The surface to be covered on this target is largely greasy, with leucines, methionines and a phenylalanine set among polar side chains. It belongs to a ribosomal protein S18 acetylase RimI-like enzyme from Methylobacter, and the sequence shown may be only one domain of it.

Target sequence: MSPPDFYLRSVHERDQEFIDILYRSTREDLLMLPMDPVFIDNLVRSQQQLHAFGVQQNYPNAQTKILESQSQALGRMIYEHATGDIHLIDIAVLPSAQGQGLARYMLQYLQQMAGTHQVSLSLRVVKNNFKARRLYLSAGFQIVDEDALSEQMRWRAGITV

The binder is a small protein of four helices, and the starting version is the first reference.

Starting binder sequence: SLEERLKAALRRYLPDIEEDDANWALIKLGGSEESQLEIQVKAMRERFGDRISEEDAREMRREVERLVQEALQ

This is the structural model for those sequences.
Amino acid sequence: MSPPDFYLRSVHERDQEFIDILYRSTREDLLMLPMDPVFIDNLVRSQQQLHAFGVQQNYPNAQTKILESQSQALGRMIYEHATGDIHLIDIAVLPSAQGQGLARYMLQYLQQMAGTHQVSLSLRVVKNNFKARRLYLSAGFQIVDEDALSEQMRWRAGITV
Amino acid sequence: SLEERLKAALRRYLPDIEEDDANWALIKLGGSEESQLEIQVKAMRERFGDRISEEDAREMRREVERLVQEALQ
């Protein structure tokens, strides 16, 4: 089977509507709070702004890529290429596009980059995010540290499990 | 209600907080990662000034997050 016609491109200002939709889709937890819908909408927007500001403060050299197919944005990842390591900061795919290997495709893009530059690829995942944790383990990431709520994971080219 | 509990938590630290400011504070403090704590504390200090110390803003934010997480279980 030929690979799908997916590709990653740099983020552009016109992507903001997509990014808003995508962020909201990752915050169904907040959408379920028993509070006024207008308040929840404002909360989600505020949390998105705080997330974006935190990325800018903690990872000033971070890059954002949009996953696109047939001129439709379907996913986004944020990563930083630092000395000796590529760090995956955030990755998400629209719910309507999940289950088609898109997150794996984006992860493989970073794995190829890490291999080419002979560096590791790292990330942190909360323990109750079972879907993401399973994806990373199946992609060959190994747990290298943990605290009560999350795991630090790392991948290097040429490691087979 | 969750809203009443959240506003009660805010009033432990800002007893005279008006409704509009309480709504604003909940929007800024709710559902956040621990790594964003200091950014949120700065926002509280900028908005409320001497009405809340840095330490109390930190505690207030953590209490709000705790209540939100309990509601999501």

Helix 1 of the binder lays Leu2, Glu3 and Leu6 against the target's Met35, and Leu2 also meets Pro34. In helix 2, Leu26 and Ile27 cover the target's Phe39. The loop that follows, Gly30 to Ser32, hydrogen-bonds to the target's Arg27 and Gln47. Helix 3 sets Gln36, Ile39 and Gln40 against Leu50, while helix 4 brings Val68 and Leu72 to Leu33. Each design below changes the current reference and replaces it only if it scores higher. The structures and the effects on binding are computed, however reasonable they look, and none has been measured.

The mutation Ala22Asp, in helix 2 of the binder, gives a design that scores far below the reference. Ala22 makes no lasting contact with the target, so the interface does not explain the loss. The aspartate version has no reliably modelled position either. One possible reason is that a charged side chain upsets the binder itself where a small, neutral one was tolerated. Ala22 stays.

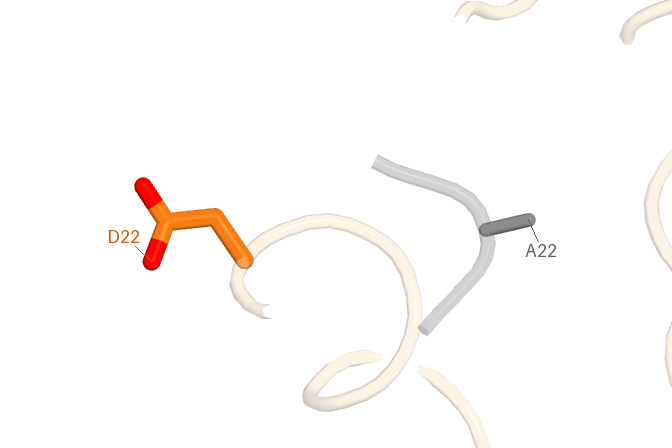
Ala22Asp in helix 2 of the binder, with the old side chain in gray and the new one in orange; target residues would be blue, but none is close enough to be drawn. The close-ups each come from a single predicted structure, whose polar contacts are dashed; a bond that most other predictions lack is treated as absent in the text.

Ile27Leu, also in helix 2, is far superior by the score. Ile27 sits against the target's Phe39 and Asn42, and its backbone hydrogen-bonds to Ser46. Leu27 keeps all of this, reaches Leu43 as well, and adds a backbone hydrogen bond to Gln47. Both side chains are greasy and equal in size, so the gain probably comes from the different branching, which lets leucine touch more of the greasy surface. The reference now carries Leu27.

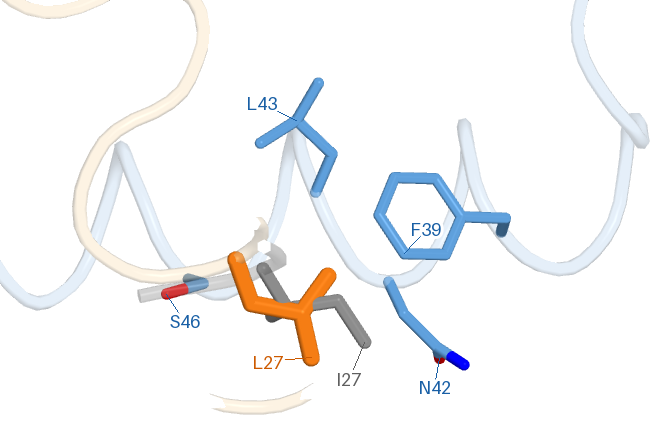
Ile27Leu, shown with Phe39, Asn42, Leu43 and Ser46 of the target.

Gly31Phe, Ser32Glu and Gln40Ser enter together, and the design scores far below the reference. In the loop, Gly31 gives up its backbone hydrogen bond to the target's Arg27; Phe31 instead lies on Leu30 and Leu43, with a backbone hydrogen bond to Gln47. Glu32 forms a salt bridge with Arg27 and hydrogen bonds to Tyr23 and His51, where Ser32 only grazed Gln47. Against that, Gly30 loses its backbone hydrogen bond to Gln47, and Ser40 no longer reaches Leu50. New contacts evidently do not guarantee a better score, and this design cannot say which mutation does the harm. All three are dropped.

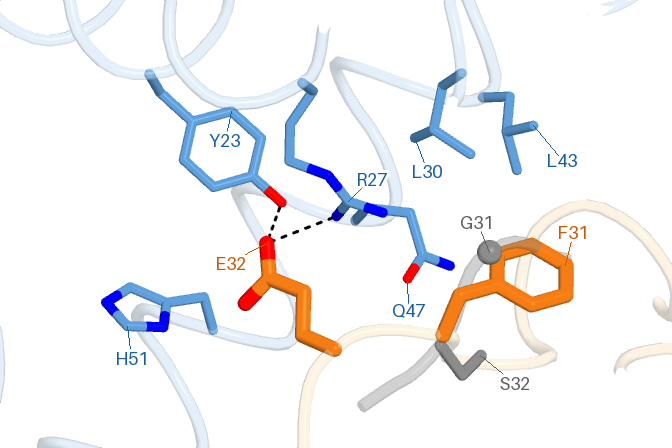
Gly31Phe and Ser32Glu in the binder's loop, near Tyr23, Arg27, Leu30, Leu43, Gln47 and His51 of the target.

Gly31Glu, on its own in the loop, is far inferior by the score. The glycine it replaces has no side chain and meets the target through its backbone, hydrogen-bonded to Arg27. The model gives Glu31 no dependable position, so there are no new contacts to compare. A glutamate might be expected to attract the positive Arg27, but the prediction shows no such benefit. Gly31 remains.

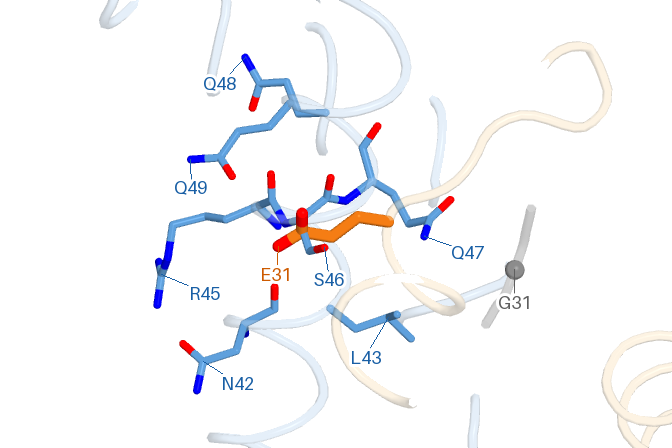
Gly31Glu laid onto the pose of the earlier design, with Asn42, Leu43, Arg45, Ser46, Gln47, Gln48 and Gln49 of the target.

Arg11Lys, in helix 1, scores level with the reference. Neither side chain makes a lasting contact with the target, and both are long and positively charged, so a neutral result is no surprise. The reference keeps Arg11.

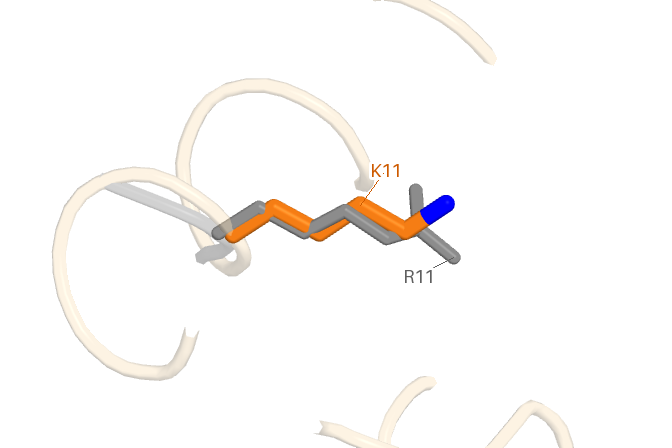
Arg11Lys in helix 1 of the binder, where no target residue is close enough to be drawn.

With Gly30Ala, in the loop after helix 2, the design scores above the reference. Gly30 offers the target only a backbone hydrogen bond to Gln47. Ala30 keeps that bond and sets its methyl group against Leu43, although Ile39 loses its contact with Leu50. The likely benefit is a little extra greasy contact at no cost to the hydrogen bond. Ala30 joins Leu27 in the reference.

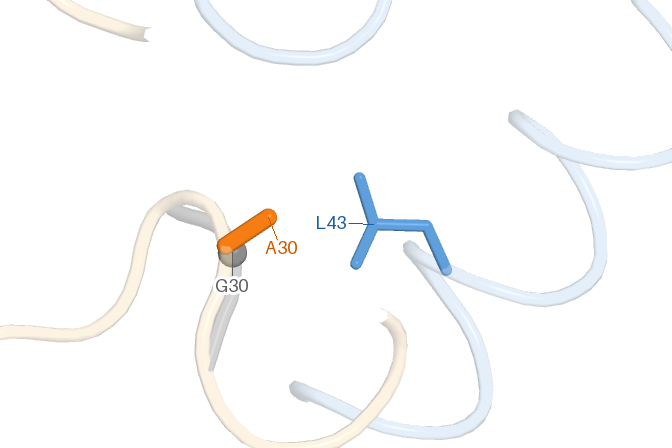
Gly30Ala beside Leu43 of the target.

Gly31Tyr, one position along the loop, scores far below the reference. The backbone hydrogen bond from Gly31 to the target's Arg27 disappears, and Tyr31 offers only slight touches on Arg27 and Gln47 in return. The backbone of Lys28 also lets go of Gln47, while Ile39 regains Leu50. The bulky ring probably fits poorly where a bare glycine sat. Gly31 is kept.

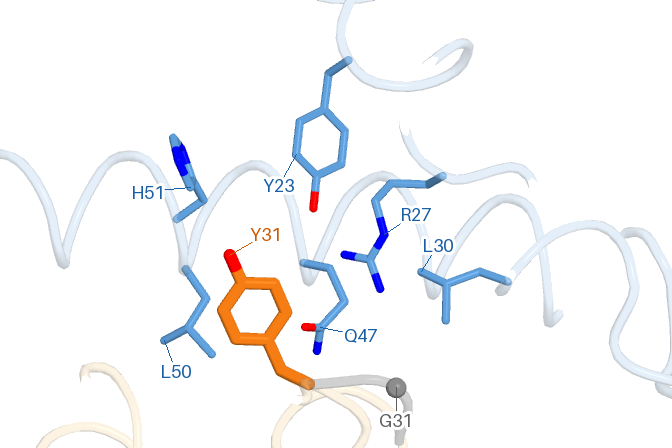
Gly31Tyr, with Tyr23, Arg27, Leu30, Gln47, Leu50 and His51 of the target.

Leu2Arg, near the start of helix 1, is far inferior by the score. In the reference, Leu2 rests on Leu33, Pro34 and Met35, a wholly greasy patch of the target. The model cannot place Arg2 with confidence, so its own contacts are unknown. A positive charge has no partner among those three side chains, which probably accounts for the drop. Leu2 stays.

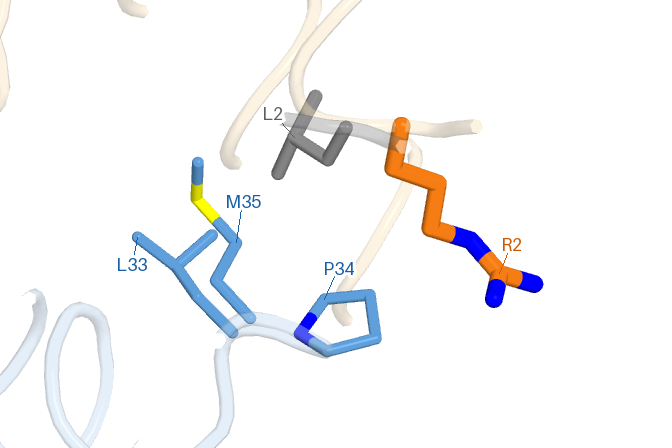
Leu2Arg, shown with Leu33, Pro34 and Met35 of the target.

Leu27Asn, in helix 2, scores far below the reference. Asn27 still touches Phe39 and Asn42, and its backbone still hydrogen-bonds to Ser46 and Gln47. Its side chain even gains a hydrogen bond to the backbone of Leu43, but the greasy contact with Leu43 is gone. The extra hydrogen bond apparently does not repay the swap of a greasy side chain for a polar one. Leu27 is retained.

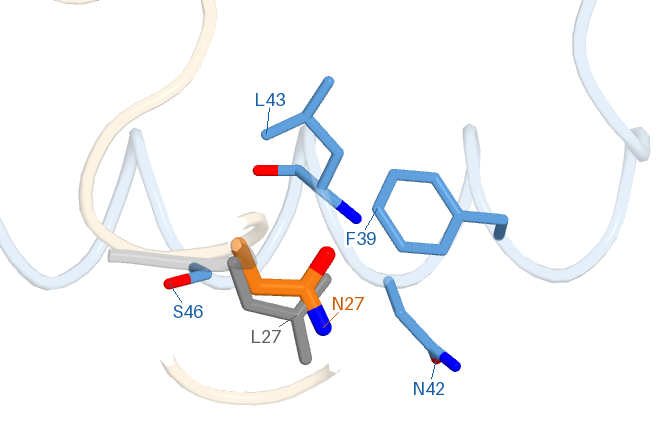
Leu27Asn, with Phe39, Asn42, Leu43 and Ser46 of the target.

Lys7Arg, Ala30Gly and Gln36Ala are made together, and this design scores below the reference, though not drastically. Position 7 touches nothing on the target before or after. Gly30 keeps the backbone hydrogen bond to Gln47 but loses the contact with Leu43. In helix 3, Ala36 still meets Leu50, and Ile39 now meets it too. The loss agrees with the gain seen when Gly30 alone became alanine, yet the other two mutations may also contribute. None is carried forward.

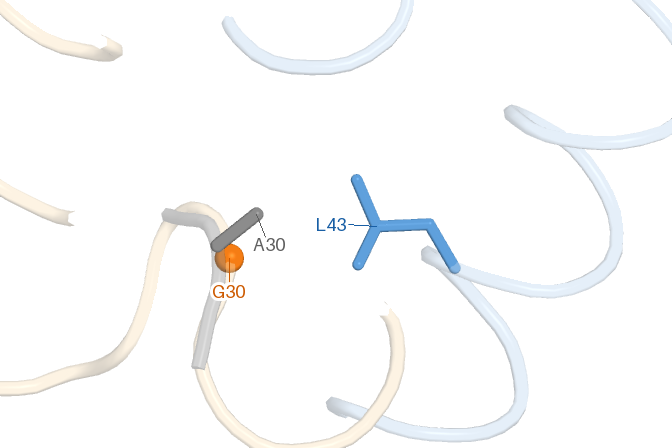
Ala30Gly beside Leu43 of the target.

Lys42Arg, in helix 3, leaves the score about where the reference has it. Lys42 has no lasting contact with the target, and Arg42 only brushes Phe53 and Gln57, while Glu34 loses its contact with Leu149. Both versions of residue 42 carry a positive charge, which may be why so little changes. The reference keeps Lys42.

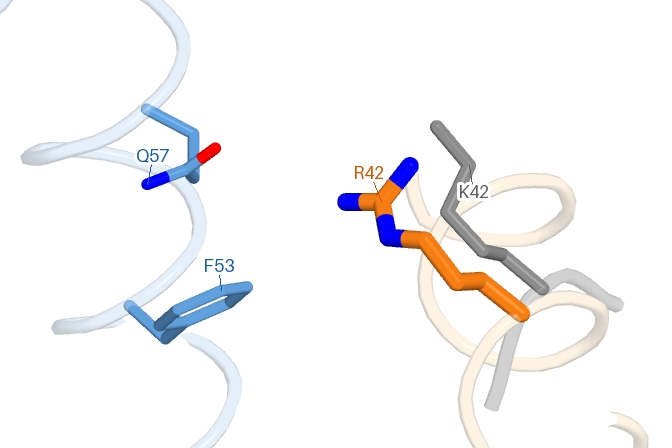
Lys42Arg near Phe53 and Gln57 of the target.

Leu6Val, Glu34Leu and Leu72His are combined in a design that scores far below the reference. In the reference, Leu6 lies on Met35, Glu34 on Leu149, and Leu72 on Asp29, Met32 and Leu33. None of the three replacements has a trustworthy modelled position, so the new contacts cannot be read. Putting a polar histidine among greasy neighbors may hurt, but the mutations are not tested separately and the blame cannot be assigned. All three are set aside.

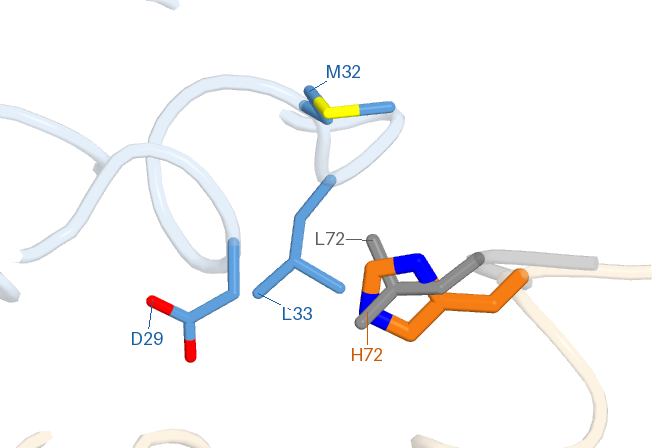
Leu72His in helix 4 of the binder, with Asp29, Met32 and Leu33 of the target.

Leu27Gly, in helix 2, is far inferior to the reference by the score. Glycine has no side chain to offer, so the contacts with Phe39, Asn42 and Leu43 all vanish. The backbone hydrogen bond to Gln47 survives, the one to Ser46 does not, and Leu72 loses Met32. The missing greasy side chain is the probable cause, in keeping with the asparagine result. Leu27 stays.

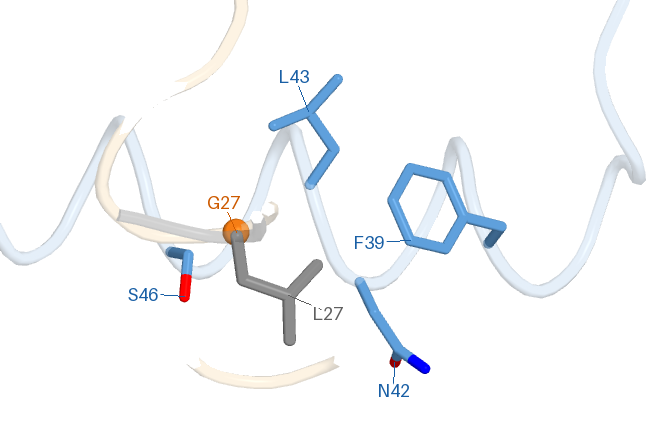
Leu27Gly, with Phe39, Asn42, Leu43 and Ser46 of the target.

Gly31Ala, in the loop, scores far below the reference. The backbone hydrogen bond to Arg27 is lost, and Ala31 has only a faint touch on Gln47. Elsewhere, Lys28 loses its backbone hydrogen bond to Gln47, Glu34 its contact with Leu149, and Gln40 its contact with Leu50. Since alanine adds only a methyl group, this position seems to have little room for any side chain. Gly31 is kept.

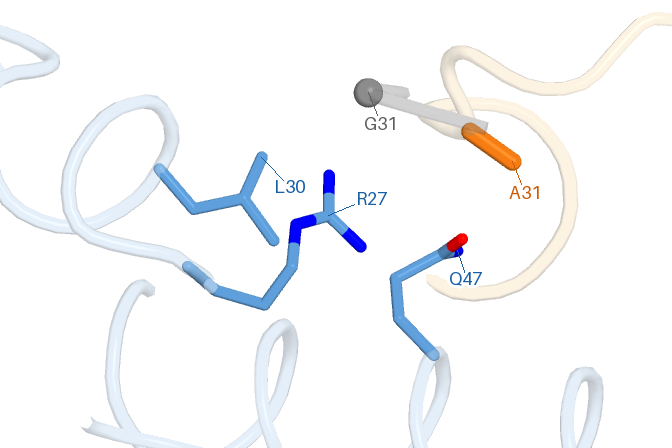
Gly31Ala, with Arg27, Leu30 and Gln47 of the target.

Ser32Gly, Lys42Arg and Ala43Leu come as a set, and the design is superior to the reference by the score. Gly32 only skims Gln47, losing the light touch Ser32 also had on Leu50. Arg42 now lies against Phe53, Leu43 of the binder grazes the target's Leu50, and Leu72 loses Met32. Lys42Arg was neutral alone against this same reference, so it does not account for the gain by itself. Whether Ser32Gly, Ala43Leu or the combination does so remains open. All three enter the reference.

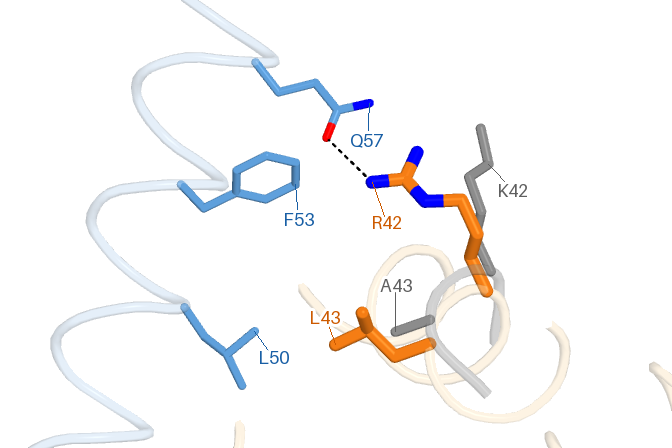
Lys42Arg and Ala43Leu in helix 3 of the binder, near Leu50, Phe53 and Gln57 of the target.

Leu2Met, in helix 1, scores on a par with the reference. Met2 keeps Pro34 and Met35 but gives up Leu33, while Leu72 regains Met32. Methionine is greasy like leucine, which probably explains why this exchange is tolerated when arginine was not. The reference keeps Leu2.

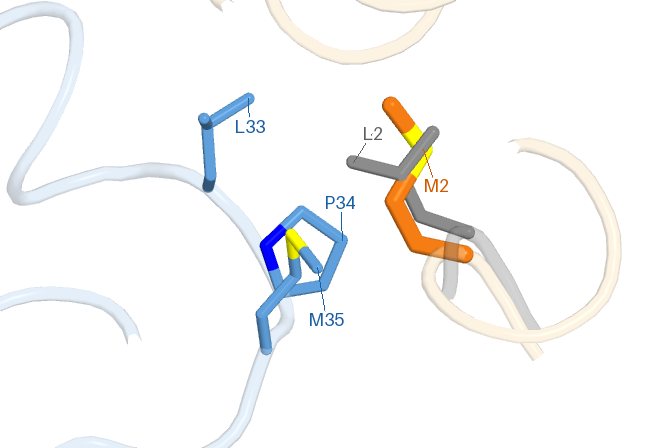
Leu2Met, with Leu33, Pro34 and Met35 of the target.

The best design overall is therefore the reference carrying Ile27Leu, Gly30Ala, Ser32Gly, Lys42Arg and Ala43Leu. It scores far above the starting binder, and its interface is modelled with confidence.

Final binder sequence: SLEERLKAALRRYLPDIEEDDANWALLKLAGGEESQLEIQVRLMRERFGDRISEEDAREMRREVERLVQEALQ

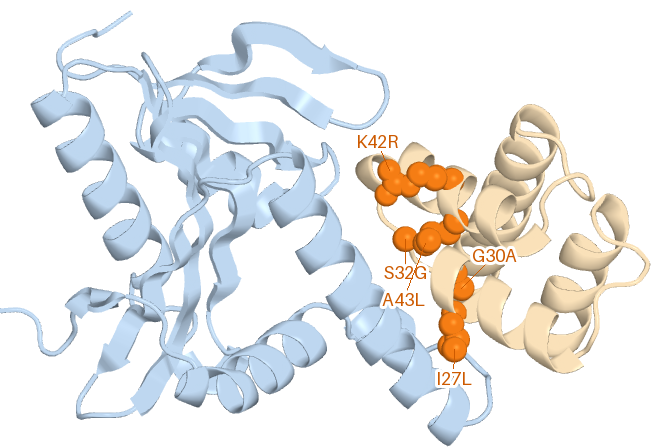
The whole final complex, with the target in pale blue, the binder in pale orange, and the side chains that differ from the start as orange spheres.

The predictions favor a binder that meets this target with greasy side chains at a few well-defined places. Position 27 matters most clearly: leucine, lying on Phe39, Asn42 and Leu43, outscores isoleucine, asparagine and glycine. Position 2 needs a greasy side chain over Pro34 and Met35; leucine and methionine serve equally, and arginine does not. At position 30, alanine is preferred to glycine, adding contact with Leu43 while its backbone still holds Gln47.

Position 31 is best left as glycine, whose backbone bonds to Arg27. Alanine, tyrosine and glutamate each score far worse there, and phenylalanine fails in company with other mutations. Position 22 is better without aspartate, even though it lies off the interface.

Other lessons are looser. Leu6 and Leu72 make greasy contacts that look worth keeping, but they were changed only together with Glu34. Glycine at 32 and leucine at 43 are favored only as part of a set. Lysine and arginine are interchangeable at position 42 when swapped alone, as they are at position 11. Above all, a new hydrogen bond or salt bridge is no reason to give up a greasy contact or a close-fitting glycine.